Student: The target is a DUF2478 domain-containing protein from a Spirochaetales bacterium, possibly just one domain of it.

Its sequence is: MIAIVITGDKNSGKSTFTHTLCSRLDEFGISTGGVIQIPPLPDQDQKEWFLSDQSTGEVRLLLTTEETQGWPRRGRFSINLDTFEWAKERLLASAEKYDFLVVDEIGPLELEGGGYHEALVELADRDEIDSSVGILLAIVRRELLEKVVERYNLEVSQIIDVNNPWEEELDKVVRLE

The starting design, a 73-residue minibinder, is: SLEEIEAQIARYERKAADLRQELIAMAAASDGDGDGDEEEERREKKKLEKKFKLKIIGRFERKIRELRRLARQ

The predicted pose of the binder on its target:
Amino acid sequence: MIAIVITGDKNSGKSTFTHTLCSRLDEFGISTGGVIQIPPLPDQDQKEWFLSDQSTGEVRLLLTTEETQGWPRRGRFSINLDTFEWAKERLLASAEKYDFLVVDEIGPLELEGGGYHEALVELADRDEIDSSVGILLAIVRRELLEKVVERYNLEVSQIIDVNNPWEEELDKVVRLE
Amino acid sequence: SLEEIEAQIARYERKAADLRQELIAMAAASDGDGDGDEEEERREKKKLEKKFKLKIIGRFERKIRELRRLARQ
Repeated sequence: MIAIVITGDKNSGKSTFTHTLCSRLDEFGISTGGVIQIPPLPDQDQKEWFLSDQSTGEVRLLLTTEETQGWPRRGRFSINLDTFEWAKERLLASAEKYDFLVVDEIGPLELEGGGYHEALVELADRDEIDSSVGILLAIVRRELLEKVVERYNLEVSQIIDVNNPWEEELDKVVRLE
Repeated sequence: SLEEIEAQIARYERKAADLRQELIAMAAASDGDGDGDEEEERREKKKLEKKFKLKIIGRFERKIRELRRLARQ
């Protein structure tokens, strides 16, 4: 799969950058689908990460620091498996419909075979058949980049680092020249 | 509206034409003849950039075809 990787340090604003990039792409007539995280508000004692479907605007709770009955835990997080299943369905339904397909964020959960893993494998299989899947916008922490690229056999056309000045990084993608 | 559809077609046609000019420019800038590991990496990166641009052009062309079909209704 052809991918643009959006990377940076933990809490560097990768999801906010991605929302901005999608807005700029839309202005250029380039459609985007997939899933983008909405990080928690600062100052909250219990932190909640929501997942947004880029194509519909639908939002669901993805992760919380609150201990939630029936949700598996990873470190300090309770994981909403129903939201990950919904995300898989949205990614697969969006695979061929949009110019760019956002996957926010590919990390340790996916490397262990959870989270978006099944969706990413199925997208790769579809794209191998007829190259029909949109260009992947993959959000990945800097320290996991090589593992993620190898695990999902990504063909990385660009690496966008959100720790760099954003206008320069946005221009790399928006120019498409 | 028909005017909006035609404006969108023109936008996609211009974007596709710009990308085609970039591909022509890339072809005119021939690869080096070296066989070193660095030269091979440059060739592979250039091939991927071409594949990326061709995929975007193809998607713009699909959008144009769909808009033209819509304009005839």

What is the site like?

Tutor: The target offers hydrophobic strand residues, including Ile2, Ile4, Phe100 and Ile135, along with loop backbone and acidic residues such as Asp99, Asp127 and Glu155. Two binder helices face it. All structures and outcomes here are computed predictions, with nothing measured experimentally.

Student: In the binder's second helix, Phe60 rests against target Ile30. What does p.Phe60Leu do?

Tutor: It is predicted to diminish binding. No reliable placement emerges, so the new contacts are unknown. The smaller leucine may cover Ile30 less well in this setting.

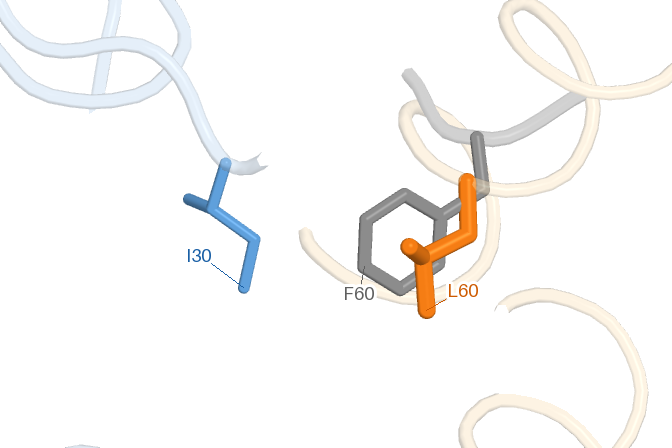
p.Phe60Leu near target Ile30, with the old side chain gray, the new one orange and target residues blue. The close-ups each come from a single predicted structure, whose polar contacts are dashed; the description keeps to bonds found in a majority of the models.

Student: Binder Lys63 forms a salt bridge with target Asp99. What about p.Lys63Ala?

Tutor: That is predicted to destabilize the complex, leaving the binder's position uncertain. Alanine cannot pair with a carboxylate, which probably explains the loss.

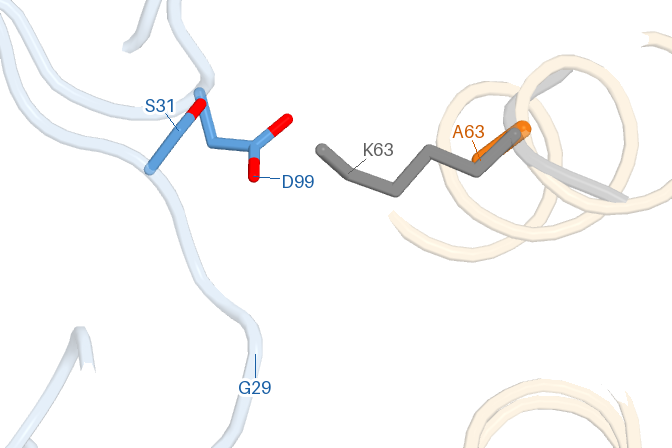
p.Lys63Ala, overlaid on the earlier pose, with target Gly29, Ser31 and Asp99.

Student: Leu48, also in the second helix, lies along target Glu155, Val156 and Ser157. How does p.Leu48Tyr fare?

Tutor: This variant is predicted to bind more weakly. Tyrosine brings a ring and a hydroxyl, but without a dependable structure the cause is unclear.

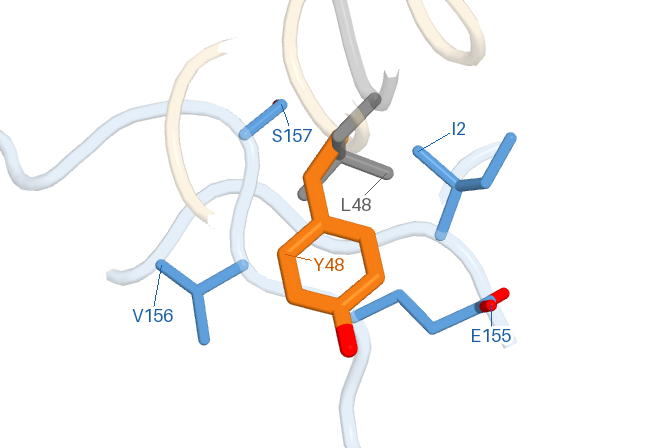
p.Leu48Tyr with target Ile2, Glu155, Val156 and Ser157.

Student: In the first helix, Lys15 only grazes target Phe28. And p.Lys15Asp?

Tutor: The change is predicted to be deleterious, with no settled arrangement. A short, negative side chain may be a poor match for this nonpolar neighbor on a generally acidic site.

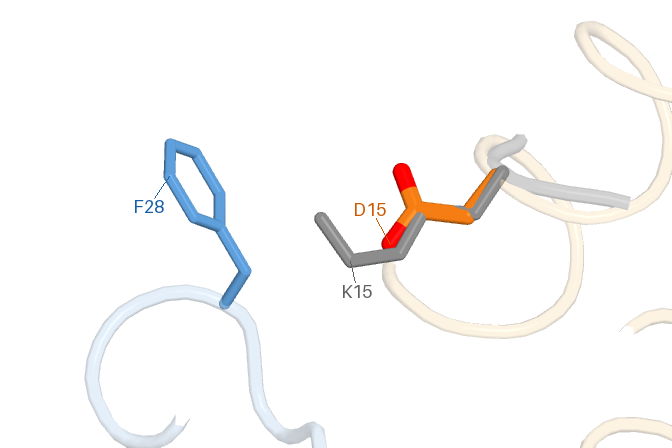
p.Lys15Asp beside target Phe28.

Student: Take p.Lys47Arg + p.Leu48Tyr. Binder Lys47 has no lasting contact, while Leu48 meets target residues 155 to 157.

Tutor: The pair is predicted to diminish binding, and the docking is unresolved. Arginine keeps the positive charge but evidently does not rescue the tyrosine.

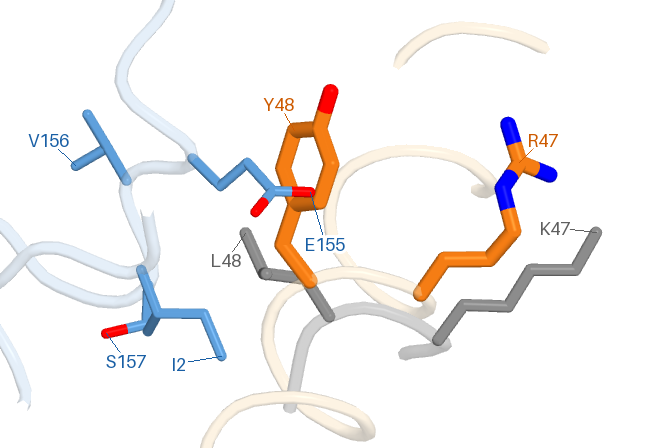
p.Lys47Arg + p.Leu48Tyr with target Ile2, Glu155, Val156 and Ser157.

Student: What of p.Lys15Arg + p.Lys51Leu? Lys15 brushes target Phe28, and Lys51 leans on target Ile2 while pairing with Glu155.

Tutor: Together they are predicted to be damaging, and give no trustworthy structure. Leucine cannot keep the salt bridge, a plausible cost, though the two effects cannot be separated.

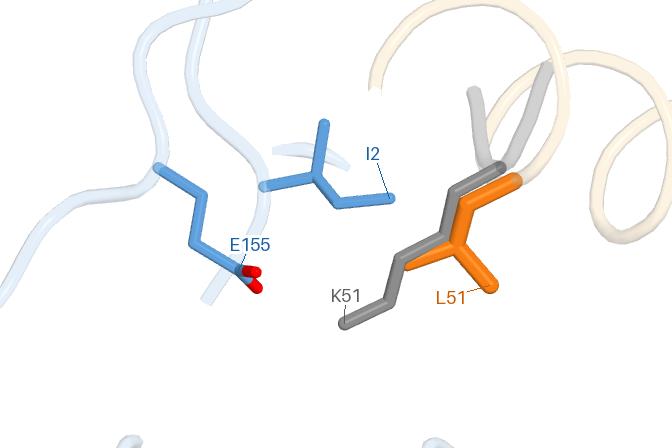
p.Lys51Leu, overlaid on the earlier pose, with target Ile2 and Glu155.

Student: Binder Glu49, in the second helix, has no consistent partner. What happens with p.Glu49Lys?

Tutor: It is predicted to stabilize the complex, and this becomes the best design so far. Lys49 lightly touches target Glu177. Binder Phe52 now reaches Glu177 too, and Lys53 hydrogen-bonds to the backbone of target Leu176. Reversing the charge probably relieves repulsion from the acidic end of the target chain.

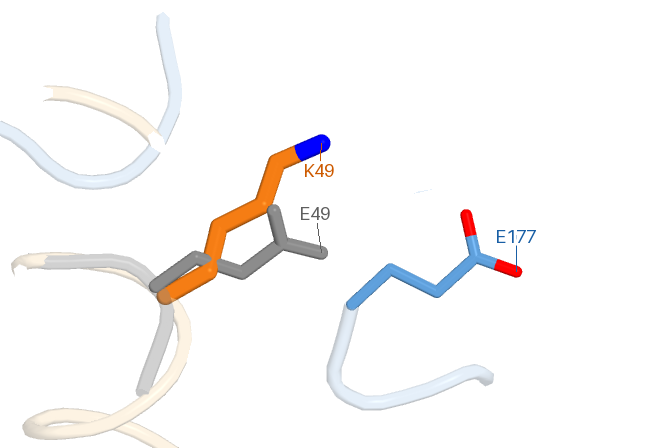
p.Glu49Lys near target Glu177.

Student: On that background, consider p.Lys15Asp + p.Arg59Val. Lys15 now hydrogen-bonds to the backbone of target Phe28. Arg59, in the second helix, bonds to the backbone of target Glu96, Tyr98 and Ser132, and lies against Asp99 in a salt bridge.

Tutor: The variant is predicted to bind far more weakly, with no clear placement. Neither new side chain can donate those hydrogen bonds, so both may contribute.

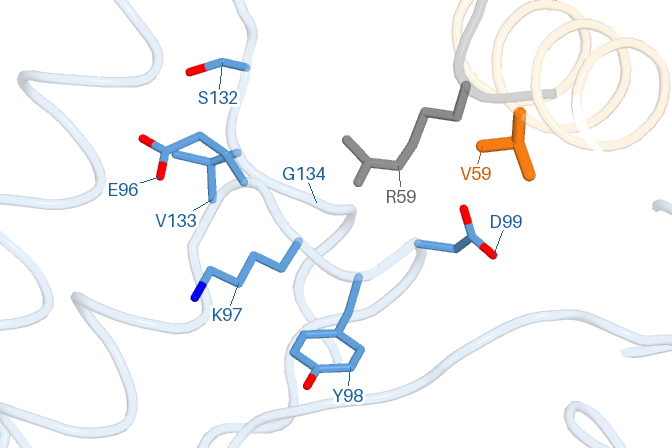
p.Arg59Val with target residues Glu96 to Asp99 and Ser132 to Gly134.

Student: And p.Arg59Leu alone, at the center of that same network around target Asp99?

Tutor: It is predicted to be severely deleterious, again without a credible pose. This isolates position 59. Arginine's guanidinium group can serve several backbone oxygens and a carboxylate at once, and a hydrocarbon side chain presumably leaves them unsatisfied.

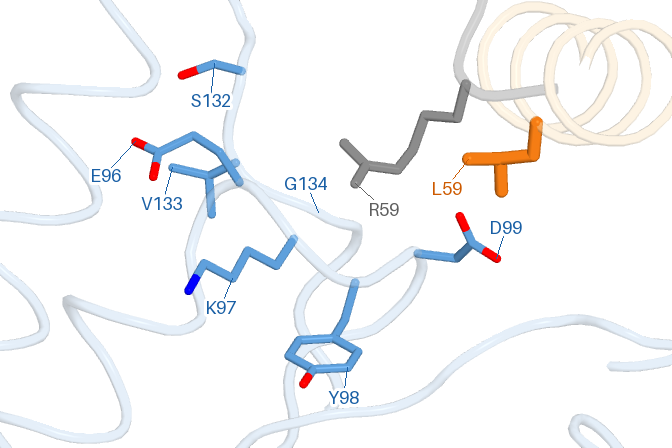
p.Arg59Leu with target residues Glu96 to Asp99 and Ser132 to Gly134.

Student: Leu48 still lies along target Glu155, Val156 and Ser157. How does p.Leu48Tyr do with Lys49 next door?

Tutor: Here it is predicted to destabilize the complex greatly. The binder cannot be placed with any certainty, so the contacts offer no explanation.

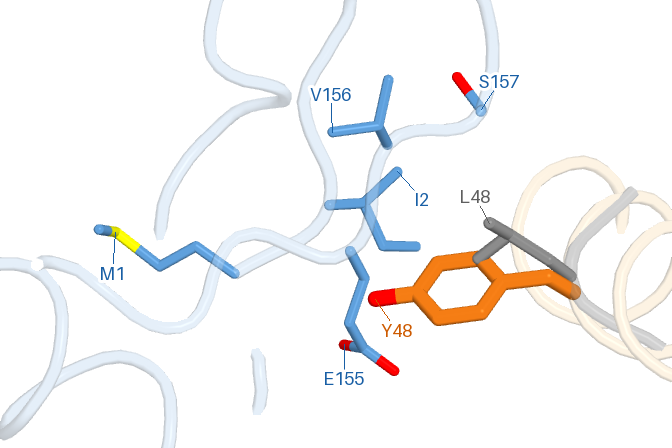
p.Leu48Tyr, overlaid on the earlier pose, with target Met1, Ile2, Glu155, Val156 and Ser157.

Student: What about p.Lys15Met, replacing the lysine that bonds to the backbone of target Phe28?

Tutor: That is predicted to boost binding substantially, and it joins Lys49 in the best design so far. Met15 settles against target Ile30, while binder Arg11 picks up contact with target Phe28 and a hydrogen bond to the Glu27 backbone. A flexible, nonpolar side chain probably suits Ile30 better than a charged one.

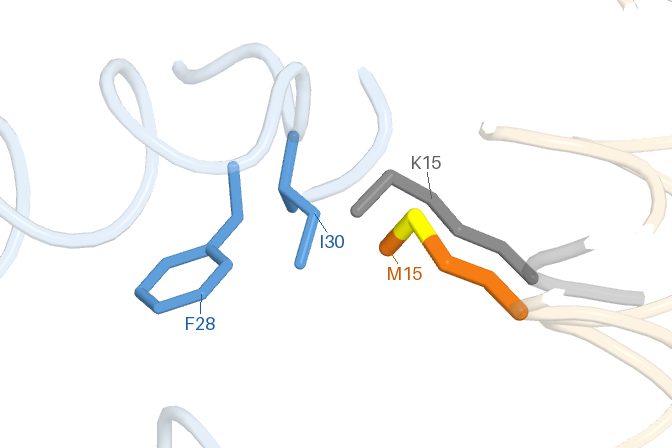
p.Lys15Met with target Phe28 and Ile30.

Student: Now p.Leu48Tyr + p.Phe60Leu. In this design Leu48 touches target Ile2 and residues 155 to 157, and Phe60 touches target Ile30 and Leu176.

Tutor: The combination is predicted to be advantageous, so both changes enter the best design so far. Tyr48 keeps the contacts with 155 to 157 but not Ile2, and Leu60 only skims Ile30. Binder Lys53 gains a hydrogen bond to the backbone of target Glu177, and Ile56 gains contact with target Ile135, while Arg11 loses its bond to Glu27.

Each change alone was unfavorable earlier, and neither can take the credit. Perhaps Met15 now covers Ile30 enough to make Phe60 dispensable, but the contacts do not fully explain the reversal.

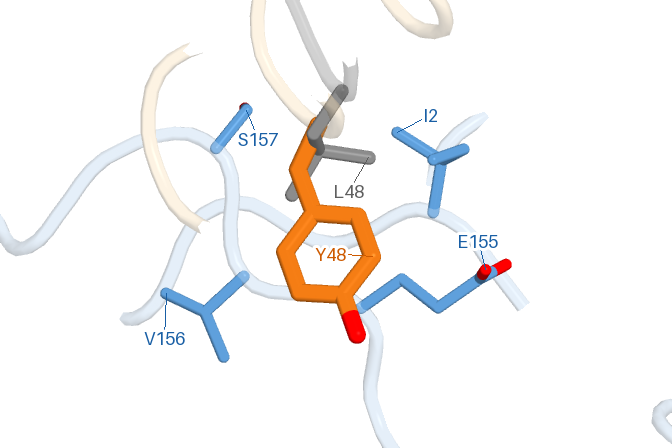
p.Leu48Tyr with target Ile2, Glu155, Val156 and Ser157.

Student: How about p.Met15Glu + p.Lys49Ile? Met15 sits on target Ile30, and Lys49 now touches target Ser157 and bonds to the Glu177 backbone.

Tutor: This variant is predicted to bind much more weakly, and its geometry is undetermined. It puts a charge beside Ile30 and removes a positive one near Glu177. Either could be responsible.

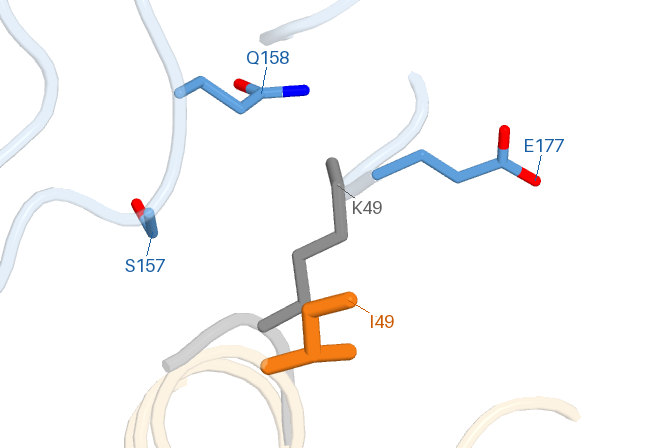
p.Lys49Ile with target Ser157, Gln158 and Glu177.

Student: Lys55, in the second helix, pairs with target Asp127 and bonds to the backbone of Ser131 and Val133. What does p.Lys55Ala do?

Tutor: It is predicted to diminish binding sharply, and no convincing complex results. Alanine has neither the reach nor the charged amino group, so that whole polar anchor is probably lost.

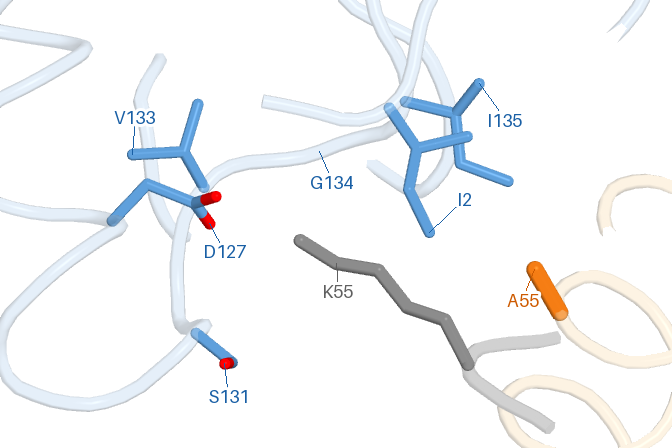
p.Lys55Ala with target Ile2, Asp127, Ser131, Val133, Gly134 and Ile135.

Student: Tyr48 lies against target Glu155, Val156 and Ser157. And p.Tyr48His?

Tutor: That is predicted to be neutral, so the best design so far keeps tyrosine. His48 still touches Glu155 and Val156 and adds a hydrogen bond to the Val156 backbone. It leaves Ser157, whose backbone now bonds to binder Lys49. The gains and losses seem to balance.

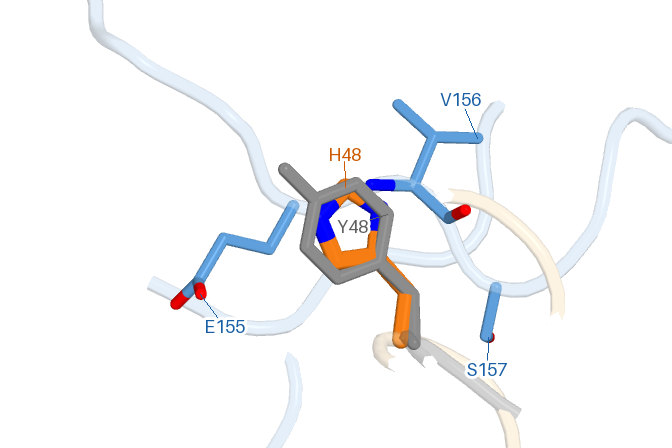
p.Tyr48His with target Glu155, Val156 and Ser157.

Student: What about p.Ile56Phe + p.Lys63Tyr? Binder Ile56 nestles against target Phe100 and Ile135, and Lys63 pairs with target Asp99.

Tutor: The pair is predicted to be highly damaging, with no reliable fit. Tyrosine forfeits the salt bridge, as alanine did, and phenylalanine may crowd the hydrophobic patch, although that change is never tested alone.

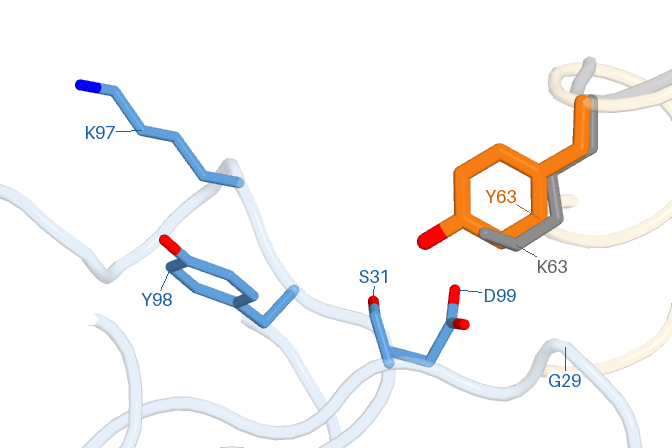
p.Lys63Tyr, overlaid on the earlier pose, with target Gly29, Ser31, Lys97, Tyr98 and Asp99.

Student: Which design is best overall?

Tutor: The one carrying p.Lys15Met + p.Leu48Tyr + p.Glu49Lys + p.Phe60Leu. It is predicted to bind far more tightly than the start, with a confidently modelled interface.

Its sequence is: SLEEIEAQIARYERMAADLRQELIAMAAASDGDGDGDEEEERREKKKYKKKFKLKIIGRLERKIRELRRLARQ

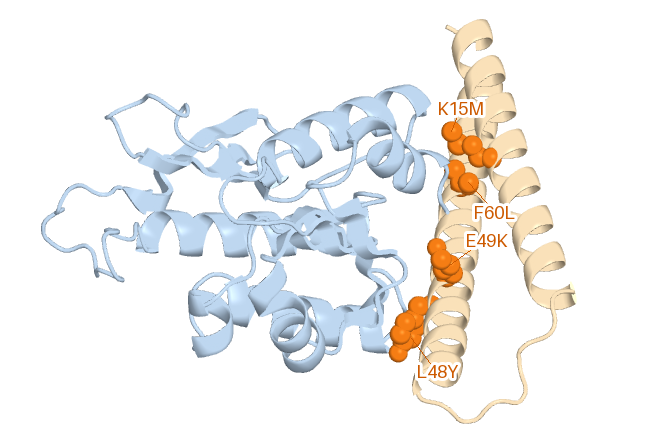
The whole final complex, with the target pale blue, the binder pale orange and side chains that differ from the start as orange spheres.

Student: So what does this target want from a binder?

Tutor: The predictions favor a hydrophobic center ringed by long, positive side chains. Binder Phe52 and Ile56 cover the target's strand patch of Ile2, Ile4, Phe100 and Ile135, though their roles rest mainly on modelled contacts. In the first helix, Met15 supplies a nonpolar partner for target Ile30, and Leu19 meets target Leu176.

Around that center, binder Arg59 and Lys63 engage target Asp99, Lys55 engages Asp127, and Lys51 engages Glu155. Arg59 and Lys55 also bond to the target's backbone, as Lys49 and Lys53 do at its chain end. Positions 48 and 60 depend on context: in the final setting, 48 accepts tyrosine or histidine and 60 accepts leucine.

The predictions disfavor acidic residues at binder positions 15 and 49, and above all the replacement of Lys55, Arg59 or Lys63 with uncharged side chains.